# Designing a minibinder against Actinoplanes immunity protein 53

The target is immunity protein 53 of a polymorphic toxin system from Actinoplanes, or possibly one domain of it. The site is a face of beta strands bordered by loops, where a hydrophobic patch lies among acidic side chains and a few basic ones.

Target sequence: MDFPLRELAPALTARARTWQVLGFAWTIGPVRANGDKPVVKAEFESAGLVGDLMIWVSGEAELSTIRLTDDRVVNKHYDLTTVDDLGVLLDELVLLLTDGTVPDAAMVSRYPSHPV

Starting binder sequence: SLREKIARAEARRAAILQEYLDTEREVEEVRKRGSDPEARKRVDRLQAKLERLESFYRIISRRIAELERQQ

The binder has 71 residues and meets the target with two helices. Helix 2 lies across the strands, while helix 1 mainly meets the loops around target Leu68 and Tyr111. All structures and binding outcomes here are computed, and none comes from an assay. Each trial mutates the current lead, meaning the best design so far, and is compared with it.

Trial 1. R63T, in helix 2, gives a poorer predicted binder, so the starting design remains the current lead. Binder Arg63 forms a salt bridge with target Glu45, hydrogen bonds to the backbone of target Ser46 and Ala47, and rests against target Leu68. Threonine makes no lasting contact, probably because it is too short to reach these partners.

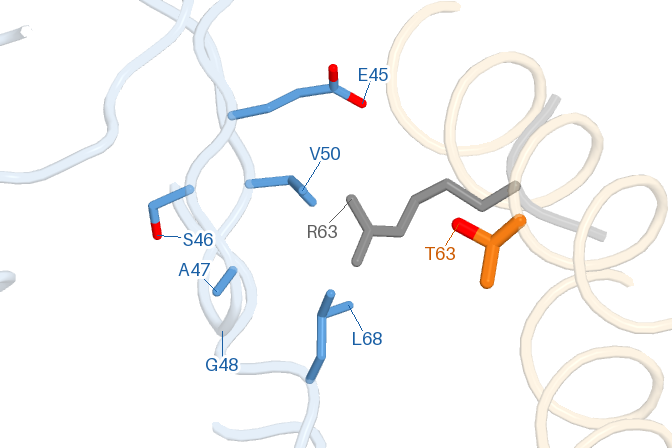
R63T is shown near target Glu45, Ser46, Ala47 and Leu68, with the old side chain in gray, the new one in orange and target residues in blue. Each close-up shows one of several predicted models, with close polar atoms joined by dashes; the discussion ignores those that don't recur across predictions.

Trial 2. With R52Y and S55T, both in helix 2, predicted binding is improved, and the pair is carried forward. Binder Arg52 hydrogen bonds to target Ser64, whereas Tyr52 gives up that bond and lies against both Ser64 and target Asp52. Binder Thr55 keeps serine's hydrogen bonds to target Lys41 and Asp52, loses the one to Glu43, and packs against Glu43 and Asp52. Elsewhere, binder Glu54 gains a salt bridge to target Lys41. The ring and the extra methyl group may fit the strands more closely, but this trial cannot separate their effects.

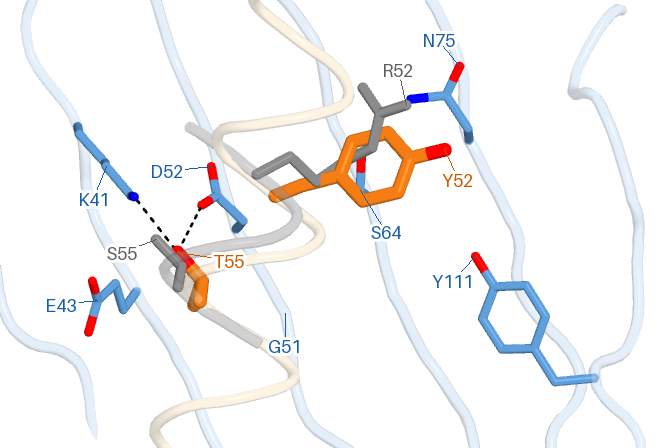
R52Y and S55T are shown with target Lys41, Glu43, Asp52 and Ser64.

Trial 3. A7T in helix 1 and I59N in helix 2 are together expected to hurt greatly, and neither is kept. In the current lead, binder Ala7 only grazes target His114, while binder Ile59 sits against target Glu45 and Val50. The variant cannot be placed reliably on the target, so its contacts are unknown. Putting a polar amide against the hydrophobic valine is a plausible cause, although A7T may contribute.

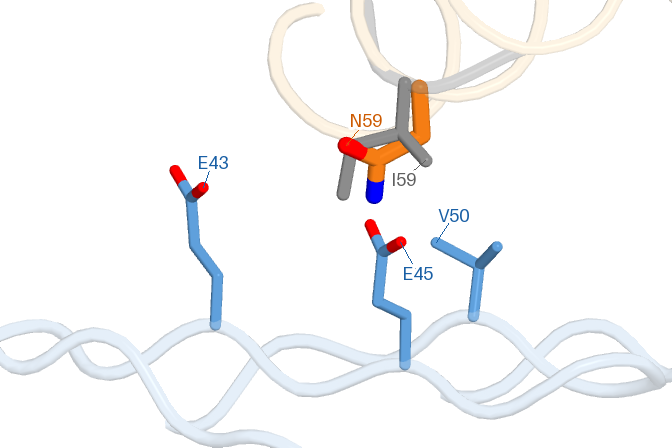
I59N is overlaid on the earlier design's pose, beside target Glu43, Glu45 and Val50.

Trial 4. E19D, in helix 1, yields a better predicted binder, which becomes the current lead. Binder Glu19 simply leans on target Tyr111. Asp19 preserves that contact and adds a hydrogen bond to the same tyrosine. With one methylene fewer, the side chain probably holds its carboxylate in a better position to accept the bond.

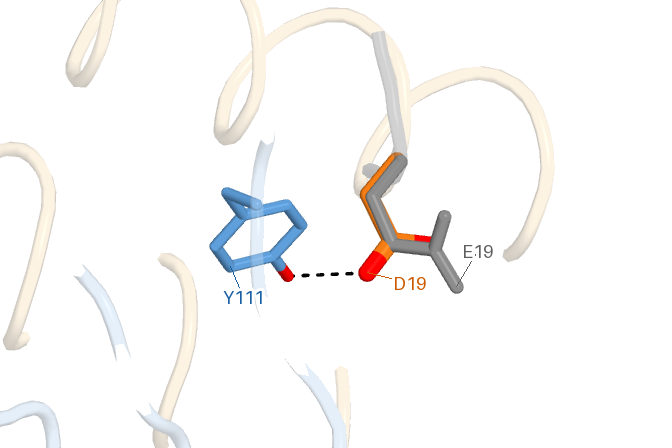
E19D is shown beside target Tyr111.

Trial 5. A7E leaves predicted binding essentially unchanged and is not adopted. Binder Ala7 lightly brushes target His114 and Val116, and Glu7 does no more with target Pro115. The position lies at the rim of the interface, where an added charge seems to find neither a partner nor an obstacle.

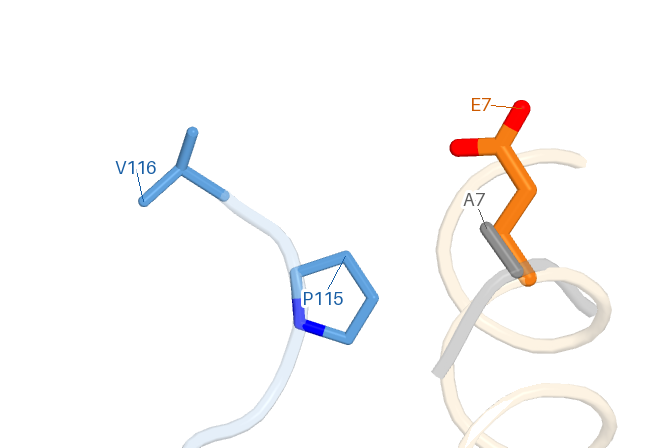
A7E is shown near target Pro115 and Val116.

Trial 6. Combining A7P with Y52L sharply reduces predicted binding, and the current lead stands. Binder Pro7, like alanine, hardly reaches the target. Binder Leu52 retains tyrosine's contacts with target Asp52 and Ser64 and adds Met54, but a backbone hydrogen bond between binder Glu51 and target Lys41 disappears. These modest shifts do not explain so large a drop. Proline may disturb helix 1, leucine may be a poor substitute for a flat ring, or both.

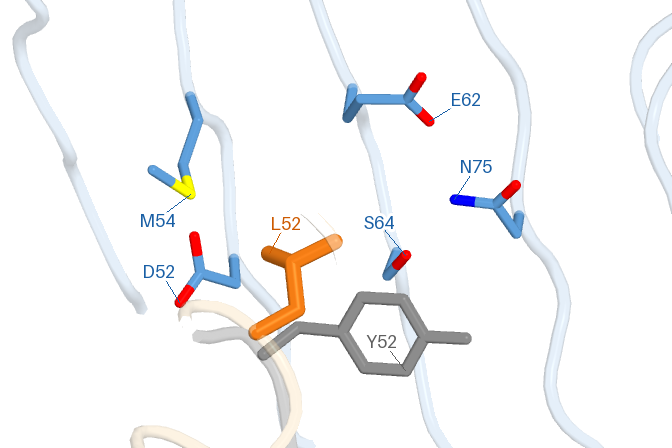
Y52L is shown among target Asp52, Met54, Ser64 and Asn75.

Trial 7. I16Y together with T55R is expected to hurt, and both are dropped. In helix 1, Tyr16 keeps isoleucine's contact with target Tyr111 and also reaches target Ile66, while binder Arg12 stops packing against target Ile66 and Leu68. Binder Arg55 trades threonine's hydrogen bonds to target Lys41 and Asp52 for a salt bridge with Glu43 and bonds to the backbone of target Phe44 and Gly51. The larger side chains apparently displace more useful interactions than they bring, though either mutation could be responsible.

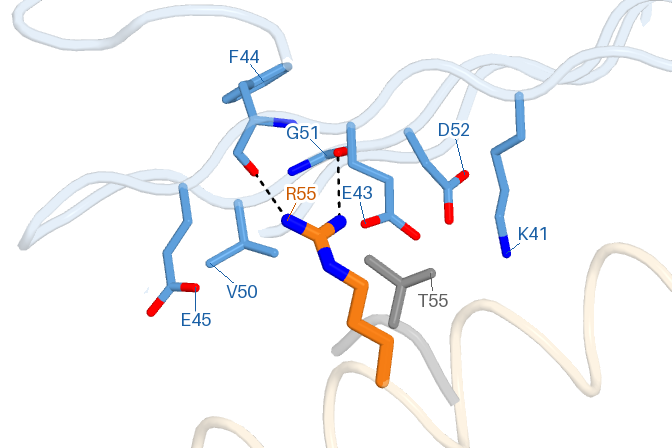
T55R is shown with target Lys41, Glu43, Phe44, Gly51 and Asp52.

Trial 8. F56T, in helix 2, makes a far poorer predicted binder and is discarded. Binder Phe56 covers target Val50, Ser64, Thr65 and Ile66 in the middle of the site. With threonine there, no dependable bound arrangement emerges. A small polar side chain presumably cannot cover this largely hydrophobic patch, which suggests that the ring anchors the helix.

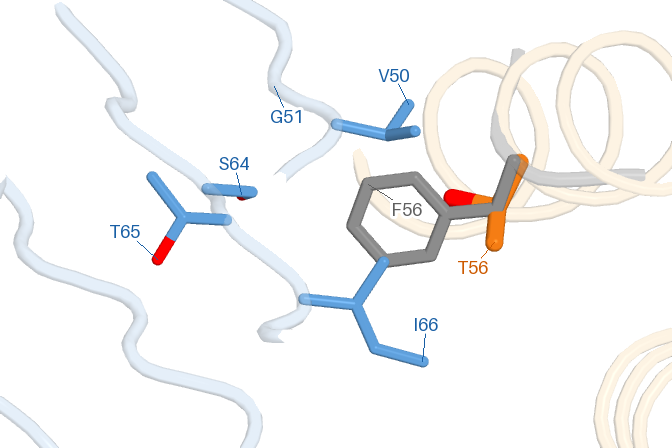
F56T is overlaid on the earlier design's pose, with target Val50, Ser64, Thr65 and Ile66.

Trial 9. R12K in helix 1 and L53A in helix 2 reduce predicted binding, so the current lead is retained. Binder Lys12 reproduces arginine's salt bridge to target Asp71, its hydrogen bond to the backbone of target Leu68, and its packing around target Ile66. Binder residue 53 only skims target Tyr111 as either leucine or alanine. The contacts therefore leave the loss unexplained.

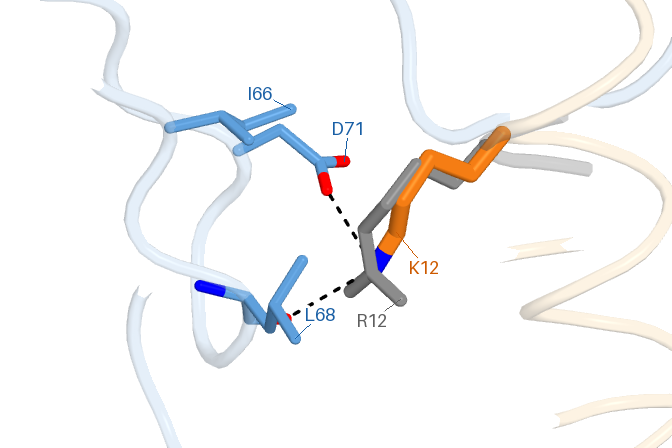
R12K is shown beside target Ile66, Leu68 and Asp71.

Trial 10. R58E, in helix 2, is expected to hurt and is not kept. Binder Arg58 forms a salt bridge with target Glu43, despite lying near the positive charge of target Lys41. Glu58 loses that bridge and places a negative charge next to target Glu43. Exchanging attraction for repulsion there likely contributes to the decline.

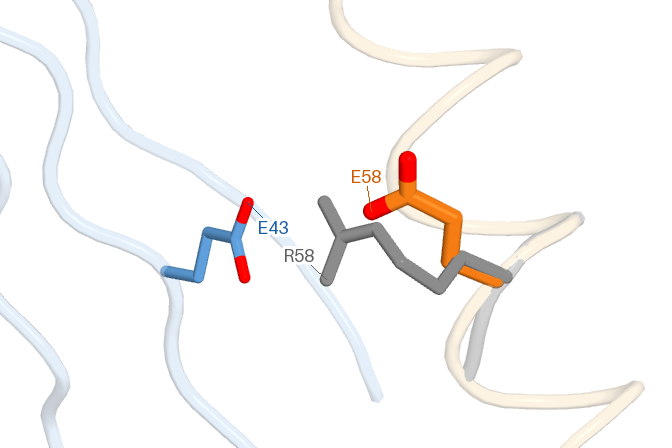
R58E is shown next to target Glu43.

Trial 11. Under R58L, predicted binding is greatly reduced, and arginine stays. Binder Leu58 loses the bridge to target Glu43 and finds no stable partner, while binder Tyr52 and Thr55 cease packing against target Asp52. Since neutral leucine fares worse than glutamate did, charge alone cannot account for this position. A hydrophobic residue here may also alter how helix 2 settles on the strands.

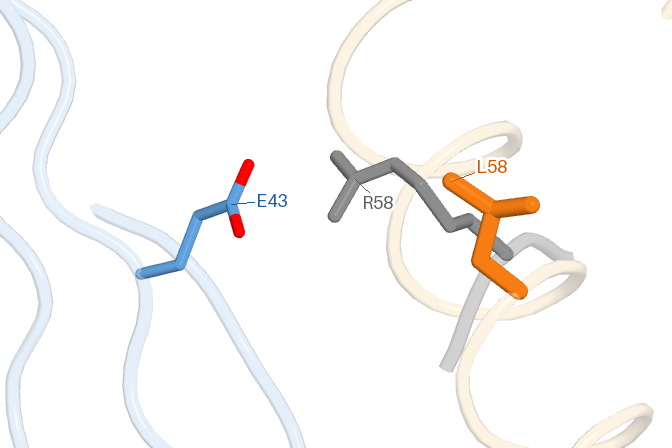
R58L is shown next to target Glu43.

Trial 12. The variant carrying L53Y and R62S, both in helix 2, is a much poorer predicted binder and is set aside. Binder Tyr53 presses against target Tyr111, which leucine scarcely reaches, but binder Ser62 loses arginine's salt bridge to target Glu45. Binder Tyr52 and Thr55 again lose their packing with target Asp52. The missing bridge is a reasonable suspect, though the bulky new ring could also shift the helix.

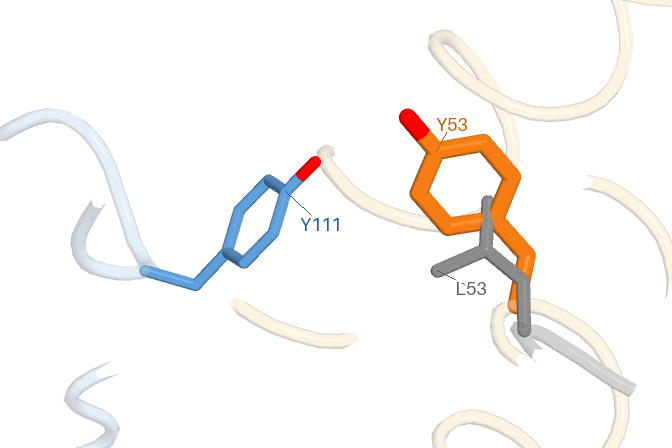
L53Y is shown beside target Tyr111.

Trial 13. R12I with E51Y has little effect on predicted binding, and the current lead holds. Binder Ile12 still touches target Asp71 but lacks arginine's salt bridge to it and the hydrogen bond to target Leu68. Binder Tyr51 gives up glutamate's salt bridges to target Arg32 and Lys41, stays against target Met54 and adds Trp56. Either the lost polar links matter little, or new packing offsets them.

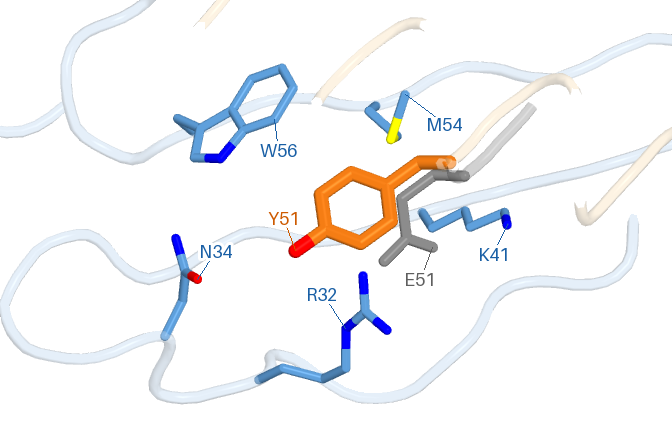
E51Y is shown among target Arg32, Lys41, Met54 and Trp56.

Trial 14. Y52R, which restores the starting residue, reduces predicted binding, so tyrosine remains. Binder Tyr52 lies against target Asp52 and Ser64, whereas arginine makes only glancing contact with these and with target Lys41, Glu62 and Asn75. This isolates one mutation from trial 2 and supports a benefit from the tyrosine itself, at least alongside binder Thr55. A rigid ring probably seats better here than a flexible chain.

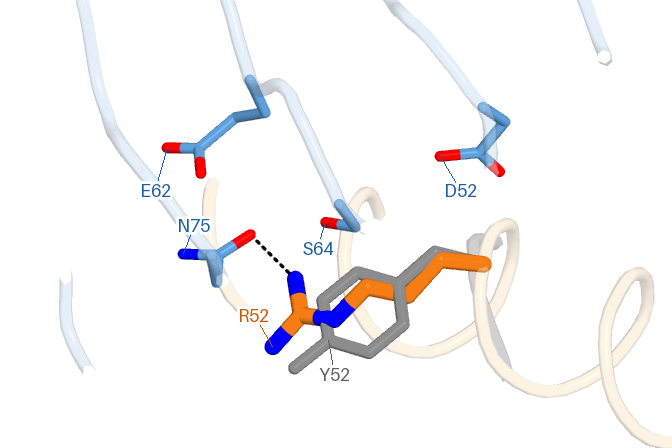
Y52R is shown with target Asp52, Glu62, Ser64 and Asn75.

Trial 15. R63Q is expected to help, and the variant becomes the current lead. Binder Gln63 replaces arginine's salt bridge to target Glu45 with a hydrogen bond and drops the contacts with target Ser46, Ala47 and Leu68. Further along the helix, binder Arg45 gains packing with target His77, as does binder Tyr52 with target Asn75. Unlike threonine in trial 1, glutamine still reaches target Glu45, and it may let the helix sit more comfortably than arginine does. The local contacts alone do not explain the gain.

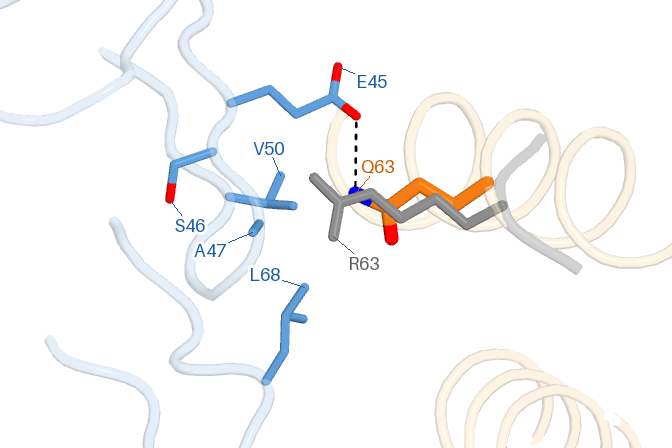
R63Q is shown near target Glu45, Ser46, Ala47 and Leu68.

Trial 16. After R8S, in helix 1, predicted binding is about the same, and the mutation is not carried forward. Binder Arg8 hydrogen bonds to the backbone of target Thr69, while Ser8 has no persistent contact. That bond to a loop at the edge of the site appears to be dispensable.

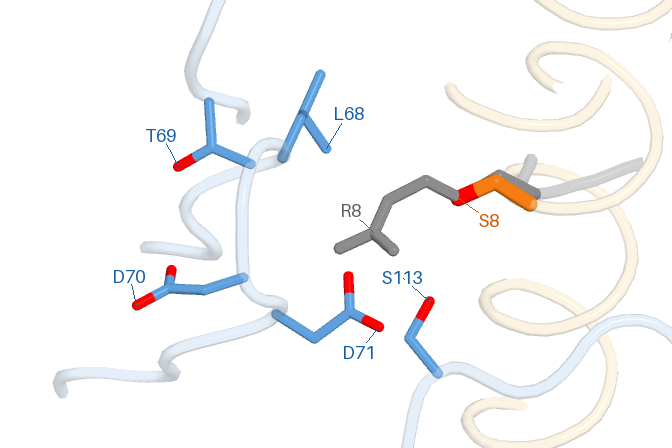
R8S is shown near target Leu68, Thr69, Asp70 and Asp71.

The best design overall is the one from trial 15. It carries E19D, R52Y, S55T and R63Q, is a far better predicted binder than the starting design, and has a confidently modelled interface.

Final binder sequence: SLREKIARAEARRAAILQDYLDTEREVEEVRKRGSDPEARKRVDRLQAKLEYLETFYRIISRQIAELERQQ

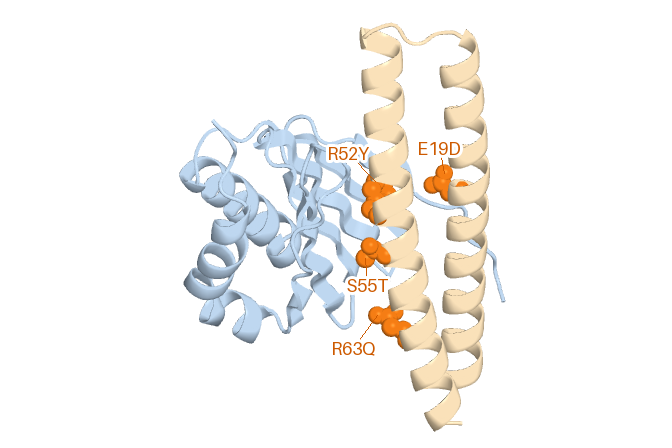
The whole final complex is shown with the target in pale blue, the binder in pale orange and the side chains that differ from the start as orange spheres.

The predictions favor a binder whose helix 2 covers the strands with rings and hydrophobic side chains, flanked by polar partners for the target's charges. The clearest packing preferences are binder Phe56 over target Val50 and Ile66, and binder Tyr52 against target Asp52 and Ser64. Hydrophobic Ile59 and compact, hydrogen-bonding Thr55 on the binder also appear favored, though that evidence comes from paired mutations.

Among the binder's polar positions, the predictions favor Arg58 facing target Glu43, Gln63 and probably Arg62 facing target Glu45, and Asp19 bonding to target Tyr111. Binder positions 7 and 8 tolerate glutamate and serine respectively, and positions 12 and 51 can jointly exchange their salt bridges for packing. The changes to avoid are threonine at binder position 56 or 63, arginine at 52, and glutamate or especially leucine at 58. With less certainty, the same goes for proline within helix 1, a long side chain at 55, a polar one at 59 and a short one at 62.